Substitutions in a nanobody against carbamoylphosphate synthase

We began with a 112-residue nanobody, modelled against a largely helical patch on the carbamoylphosphate synthase large subunit from Solibacillus, possibly a single domain of it. Every structure and outcome here was computed, and none was tested at the bench.

Target sequence: MPENGYDNYEVEAVLNTINRELAHKYIITELMIRTLERDRQHTEAFKMKDVMDKLFEQAIRKAKDELLALKNEMGKIGLRKQDEKKLDDTVTVYYFVQRGISDELRYMNYALRNHTMKEIERLLNIK

Starting nanobody, numbered sequentially along the chain: EVQLVESGGGLVQAGGSLRLSCVASGISISGGFTAWYRQPPGNERDWVATIYLRITFYADSVKGRFTVSRDNAKNTLYLQMNSLEPEDTATYYCWDSDAEIWGQGTLVTVSS

Folding the sequences together gives this model.
């Protein structure tokens, strides 16, 4: 049996799936940054104490570092986000491609919020 | 529809206490950035207190007298106001960052 067949088969098997767990982590980390940046702007607009602003600044910096690491992991497997579409007030869909394979991840908006807030809590080390 | 509804305002003598409630419907305020503001008669709206996750912040003028809290199961934000002074007279508003909305307000009048 040709040795090339086994190597080609393993490569093809990898290309037939998208890494949905990595896509999920990317989605939530990106939302975490959007949420933190929006919330930080509210502290500026309402003249809140410097301690709150420093808390958001540190959290945003840490979240951006995590996003960069995720982008690097995605790049190694050819995974990228193509689009996101809010279908209605309850559902959002994210479209991904991985080496020519397309997939979509559907979320209830309340689940996105719950995941996002839980990740912010982890990032801020709140028990 | 998405709403914040404040309640618990009224007339109280100086030194007294009141507890304000803000019930959210149509959105969850659990863990979120929610705040109390107040508008004294003839004046601008002033920040009073904020809760974000479990972290609380207060304006200097109310620190030690007011306590903000949230009951996530009831989707309700509270403001406990103790040692009230006439300068605390204002319409009190609840605000939520996710929806970027205000409630309609509840009037607190503190008499001397």
């Amino acid at each position: 049996m040709p040795e090339n067949g086994y190597d080609n088969y393993e490569v093809e098997a990898v290309l037939n799936t998208i890494n949905r767990e990595l896509a999920h982590k990317y989605i939530i980390t990106e939302l975490m940054i959007r949420t933190l940046e929006r919330d930080r702007q509210h502290t500026e607009a309402f003249k809140m104490k410097d301690v709150m602003d420093k808390l958001f600044e540190q959290a945003i910096r840490k979240a951006k570092d995590e996003l960069l690491a995720l982008k690097n992991e995605m790049g190694k497997i050819g995974l990228r986000k193509q689009d996101e579409k809010k279908l209605d007030d309850t559902v959002t869909v994210y479209y991904f491609v991985q080496r020519g394979i397309s997939d979509e991840l559907r979320y209830m908006n309340y689940a996105l919020r719950n995941h996002t807030m839980k990740e912010i809590e982890r990032l801020l080390n709140i028990k | 529809e998405v709403q914040l509804v404040e309640s618990g305002g009224g007339l109280v003598q100086a030194g007294g206490s009141l507890r304000l409630s803000c019930v959210a419907s149509g959105i969850s305020i659990s863990g979120g950035f929610t705040a109390w503001y107040r508008q004294p008669p003839g004046n601008e709206r002033d920040w009073v207190a904020t809760i974000y996750l479990r972290i609380t912040f207060y304006a200097d003028s109310v620190k030690g007298r007011f306590t903000v809290s949230r009951d996530n199961a009831k989707n309700t934000l509270y403001l406990q106001m103790n040692s009230l002074e006439p300068e605390d007279t204002a319409t009190y508003y609840c605000w939520d960052s996710d929806a970027e909305i205000w409630g309609q307000g509840t009037l607190v009048t503190v008499s001397s």

The nanobody's F33 in CDR1 lay against target D39, T43, M48, M52 and F56. From CDR2, Y52 hydrogen-bonded to target D39, and R54 formed a salt bridge with target E121. In CDR3, W95 rested on target H42 and F46, while D98 paired with target R38 and R113. Each mutant was built from, and compared with, the current lead.

1. We changed S to Y at position 30, T to V at position 50 and L to V at position 53. The S30 backbone had hydrogen-bonded to target R113, T50 had touched target M48 and M52, and L53 had met target M117, I120, E121 and I126. Predicted binding was stronger, and this became the current lead. Y30 lay on target M117 and hydrogen-bonded to E121, V50 met target F46 and M48, and V53 kept target E121 and I126. Tyrosine's reach may have helped, but no substitution was tested alone.

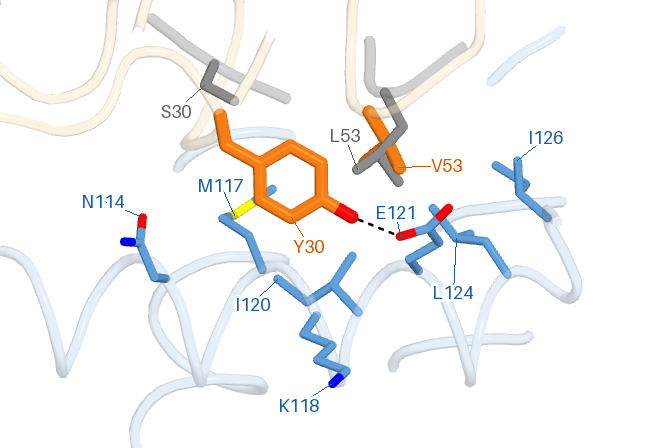
L to V at position 53 and S to Y at position 30 near target M117, E121 and I126, with old side chains gray, new ones orange and target residues blue. Here and below, any dashes link polar atoms that lie close in one sampled model; a bond that most other predictions lack is treated as absent in the text.

2. Next came F to P at position 33, where the ring had contacted target D39, H42, F46, M48 and F56. The mutant underperformed in silico and was set aside. Proline reached only target D39, probably being too short to fill this largely hydrophobic space.

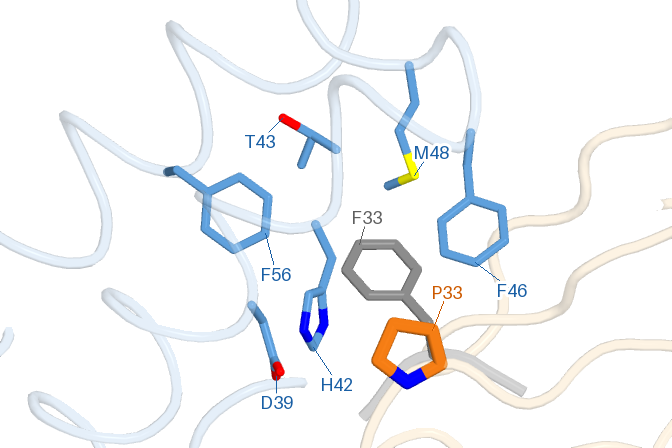
F to P at position 33, with target D39, H42, F46, M48 and F56.

3. In CDR1 we changed G to A at position 31, which had only grazed target R113 and M117. Predicted affinity rose, and we carried the alanine forward. Its own contacts remained faint, but neighboring Y30 gained a hydrogen bond to the backbone of target M117. Alanine may have steadied the loop by restricting its backbone.

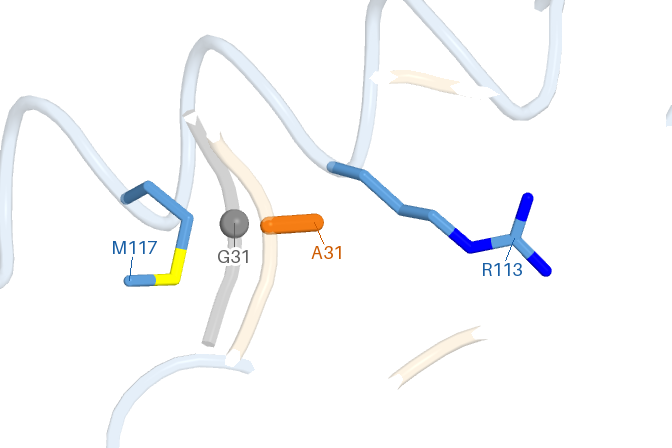
G to A at position 31, beside target R113 and M117.

4. We tried I to L at position 55, a CDR2 residue resting on target M52 and I126. Predicted binding was essentially unchanged, so the lead stayed. Leucine kept target M52 and lost I126, suggesting that the exact branching of this hydrophobic side chain mattered little.

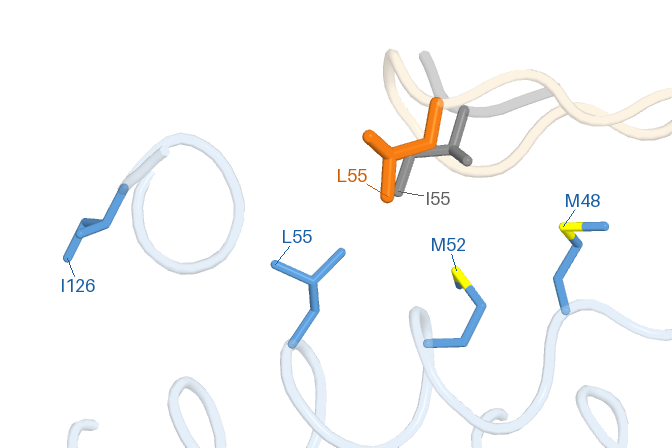
I to L at position 55, with target M48, M52 and I126.

5. This mutant combined F to P at position 33 with I to L at position 55. F33 had touched target D39, H42, F46 and M48, and I55 had touched target M52 and I126. The result was a large predicted loss, and neither was kept. P33 retained only target D39, and the new leucine only target I126. Since the leucine alone had been neutral, proline was the likelier cause.

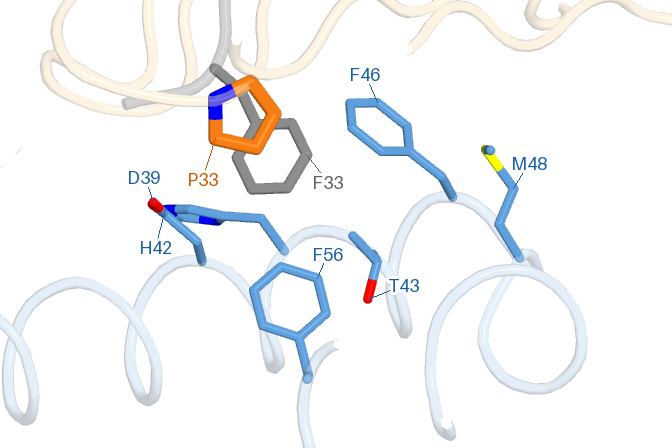
F to P at position 33, among target D39, H42, T43, F46 and M48.

6. In CDR3 we changed W to T at position 95, where tryptophan had covered target H42 and F46. Predicted affinity fell sharply, and we retained tryptophan. Threonine made no lasting contact, and CDR1 lost hydrogen bonds to target N114 and M117. A small polar side chain apparently could not replace a broad ring against two aromatic partners.

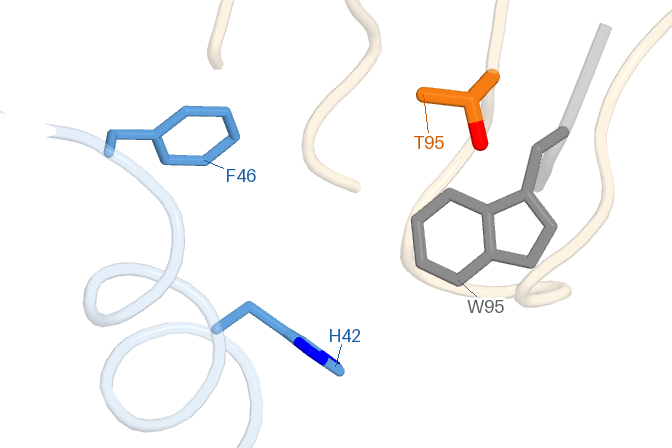
W to T at position 95, with target H42 and F46.

7. We paired A to S at position 31 with D to N at position 98. A31 had brushed target R113 and M117, while D98 had formed salt bridges with target R38 and R113. Predicted affinity held about level, and the lead stood. S31 sat more closely on the same partners, and N98 hydrogen-bonded to target R38. The salt bridges seemed dispensable, unless serine offset their loss.

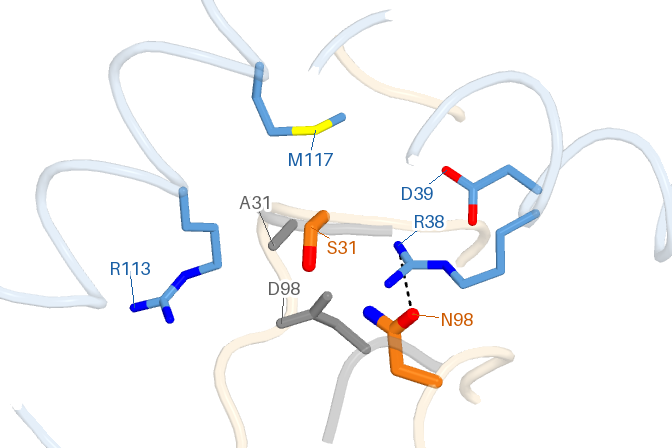
D to N at position 98 and A to S at position 31, with target R38, D39, R113 and M117.

8. Here we changed Y to F at position 30, G to L at position 32 and F to L at position 57. Y30 had hydrogen-bonded to target M117 and E121 and touched K118; G32 had skimmed target R38, D39 and M117; F57 had covered target M48, V51 and M52. Predicted binding was much weaker, and all three were dropped. F30, lacking the hydroxyl, had no stable contact. L32 pressed on target M117 and I120, and L57 lost target M48. Lost hydrogen bonds, crowding or reduced packing could each have contributed.

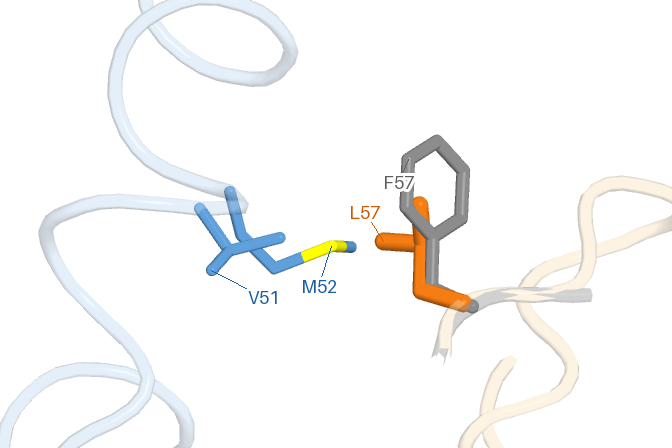
F to L at position 57 near target V51 and M52, with the old binder overlaid on the new pose.

9. We then changed D to V at position 98, where aspartate had paired with target R38 and R113. This gave a predicted gain and a new lead. Valine only brushed target R38, but the binder's A31 backbone now hydrogen-bonded to that arginine, and S28 settled against target R113. Removing the acid may have freed both arginines for CDR1, or eased repulsion from nearby target D39.

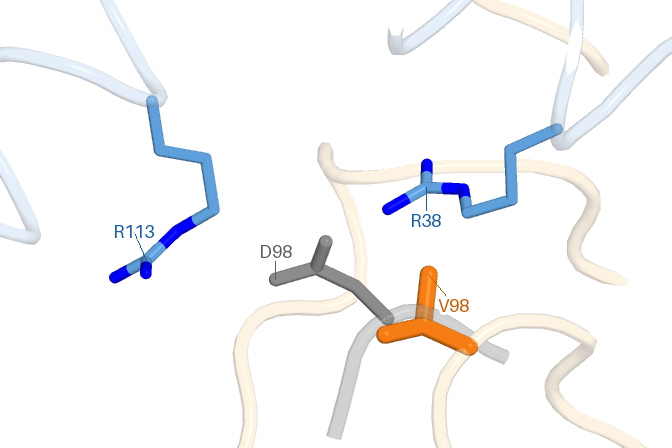
D to V at position 98, with target R38 and R113.

10. This mutant carried R to E at position 54 and W to L at position 95. R54 had formed a salt bridge with target E121, and W95 had rested on target H42. The pair was predicted to impair binding and was not kept. E54 touched target I126 instead, and L95 met target F46 in place of H42. An acid near target E121 and the missing ring were both plausible costs.

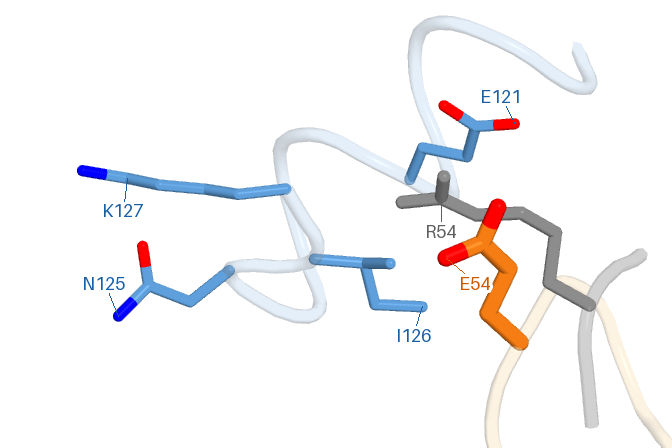
R to E at position 54, with target E121, I126 and K127.

11. We combined I to L at position 29 with I to L at position 55. I29 had made no lasting contact, and I55 by then lay on target L124. The mutant outperformed the current lead in silico and replaced it. Both leucines behaved like the residues they replaced, so the contacts did not explain the gain. The earlier neutral result at position 55 hinted at a role for position 29, though in a different background.

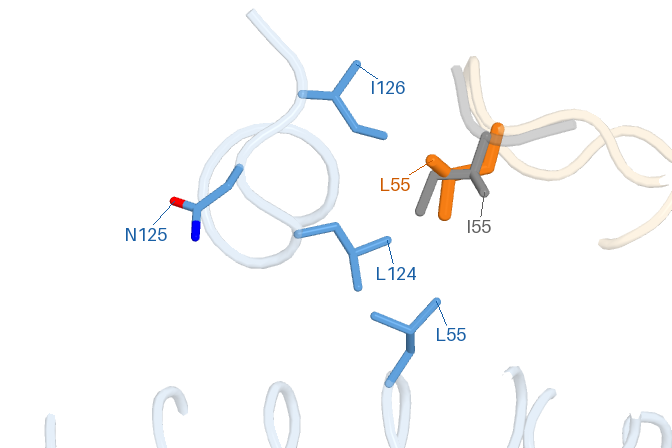
I to L at position 55, with target L124, N125 and I126.

12. Next were F to L at position 57 and V to E at position 98. F57 had spanned target M48 and M52, and V98 had grazed target R38. Predicted affinity dropped steeply, so the lead was retained. L57 again lost target M48. E98 formed a salt bridge with target R38, while S28 left target R113. The smaller hydrophobe and the restored acid were both suspects, and a new salt bridge did not rescue the pair.

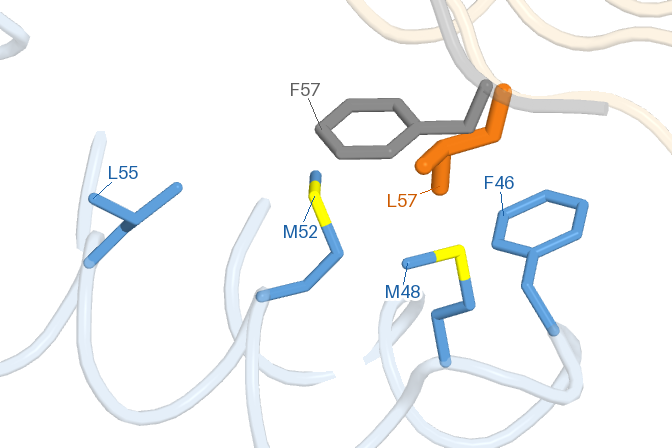
F to L at position 57, with target F46, M48 and M52.

13. We tried R to K at position 54, where arginine lay against target E121. There was no appreciable predicted change, and arginine stayed. Lysine formed a salt bridge with target E121 and also touched I126, suggesting that either long, basic side chain suited this spot.

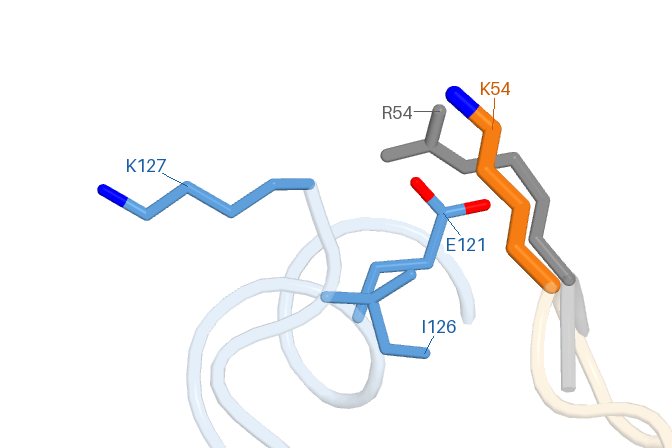
R to K at position 54, with target E121, I126 and K127.

14. We changed L to A at position 55, Y to G at position 58 and E to D at position 100. The leucine had rested on target L124, while Y58 and E100 had only skimmed target M48 and H42, respectively. Predicted binding weakened, and we kept none of them. A55 just reached target I126, and the other two made no steady contact. Lost hydrophobic packing or a looser backbone at the glycine may have been responsible.

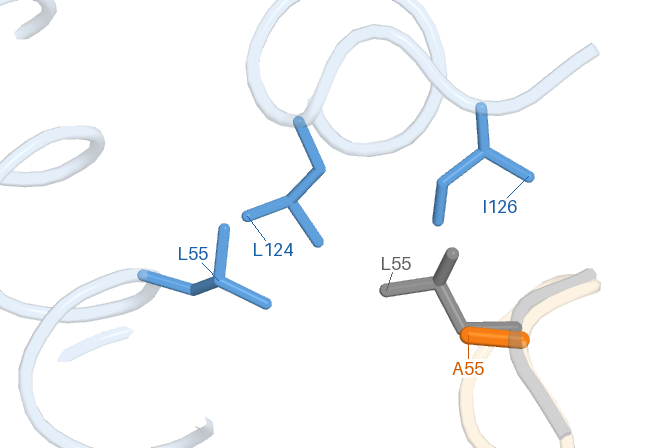
L to A at position 55, with target L124 and I126.

15. In CDR2 we changed Y to K at position 52. Tyrosine had hydrogen-bonded to target D39 and nestled against F56, M117 and L124. The predicted loss was large, and tyrosine stayed. The mutant could not be placed reliably on the target, so its contacts were unknown. Lysine might have paired with target D39, but its charge probably suited the hydrophobic surroundings poorly.

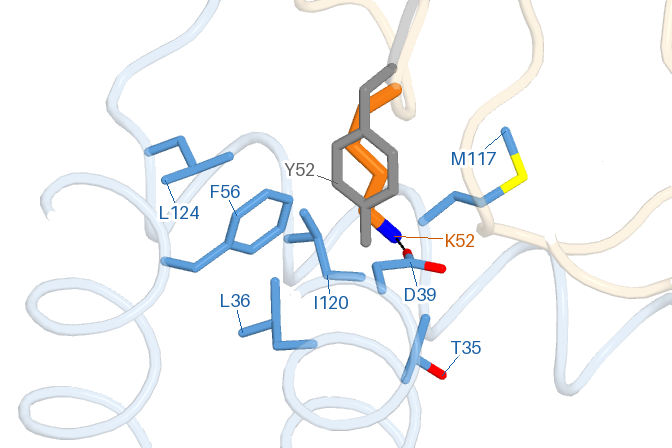
Y to K at position 52, with target D39, F56, M117 and L124.

16. We changed V to K at position 53, which had sat against target M117 and E121. This was predicted to impair binding severely and was discarded. Lysine touched target I120 and E121 without forming a salt bridge, and neighboring Y52 lost target M117. A long, charged side chain probably disturbed the packing along this helix.

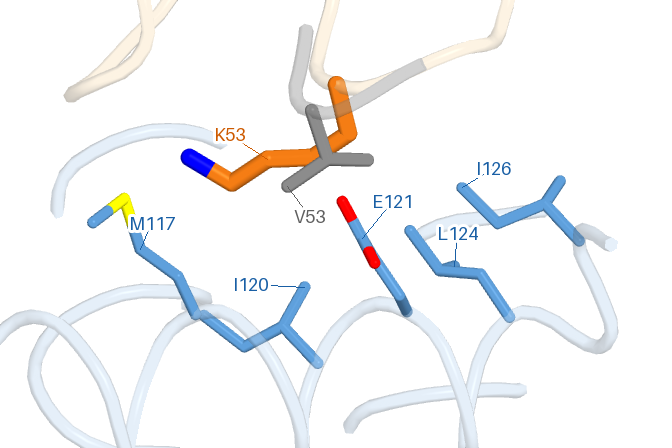
V to K at position 53, with target M117, I120 and E121.

17. We tried F to Y at position 57, where the ring covered target M48 and M52. Predicted binding stayed about the same, and phenylalanine remained. Tyrosine kept both methionine contacts, suggesting that the ring did the work and the hydroxyl was simply tolerated.

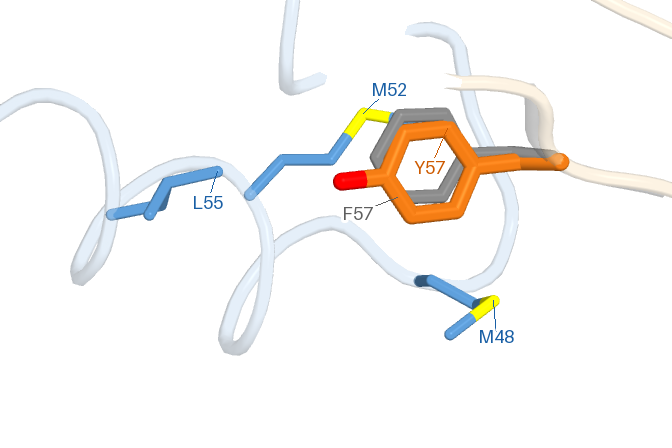
F to Y at position 57, with target M48 and M52.

The best design overall was mutant 11, with a confidently modelled interface and far stronger predicted binding than the start. It carried L29, Y30, A31, V50, V53, L55 and V98.

Final sequence: EVQLVESGGGLVQAGGSLRLSCVASGISLYAGFTAWYRQPPGNERDWVAVIYVRLTFYADSVKGRFTVSRDNAKNTLYLQMNSLEPEDTATYYCWDSVAEIWGQGTLVTVSS

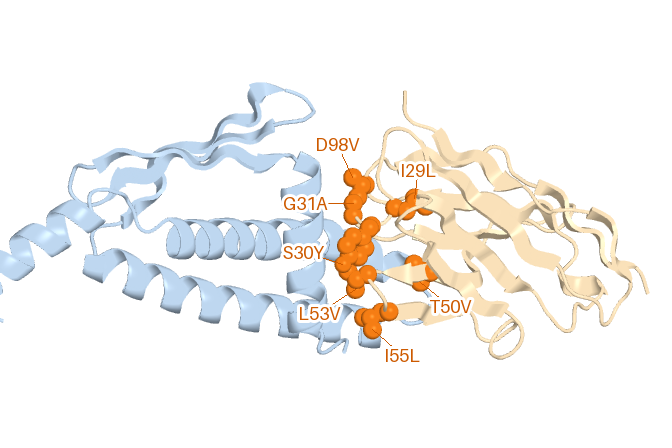
The final complex, with the target pale blue, the binder pale orange and side chains that differ from the start as orange spheres.

So what did this target want? The predictions favored aromatic side chains at the heart of the interface: F33 against target D39, H42, F46 and F56, Y52 bonding to target D39 amid hydrophobic neighbors, and W95 on target H42. Either F or Y served at position 57, over target M48 and M52. Around these, the favored design placed Y30 within hydrogen-bonding reach of target E121, alanine at 31, valine at 53, leucine at 55 and a basic residue at 54, although several were never tested in isolation. At position 98, valine was preferred to aspartate despite the nearby target arginines.

The predictions argued against proline at 33, threonine at 95 and lysine at 52 or 53. Less certainly, because other substitutions accompanied them, they also disfavored leucine at 57 and glutamate at 54 or 98.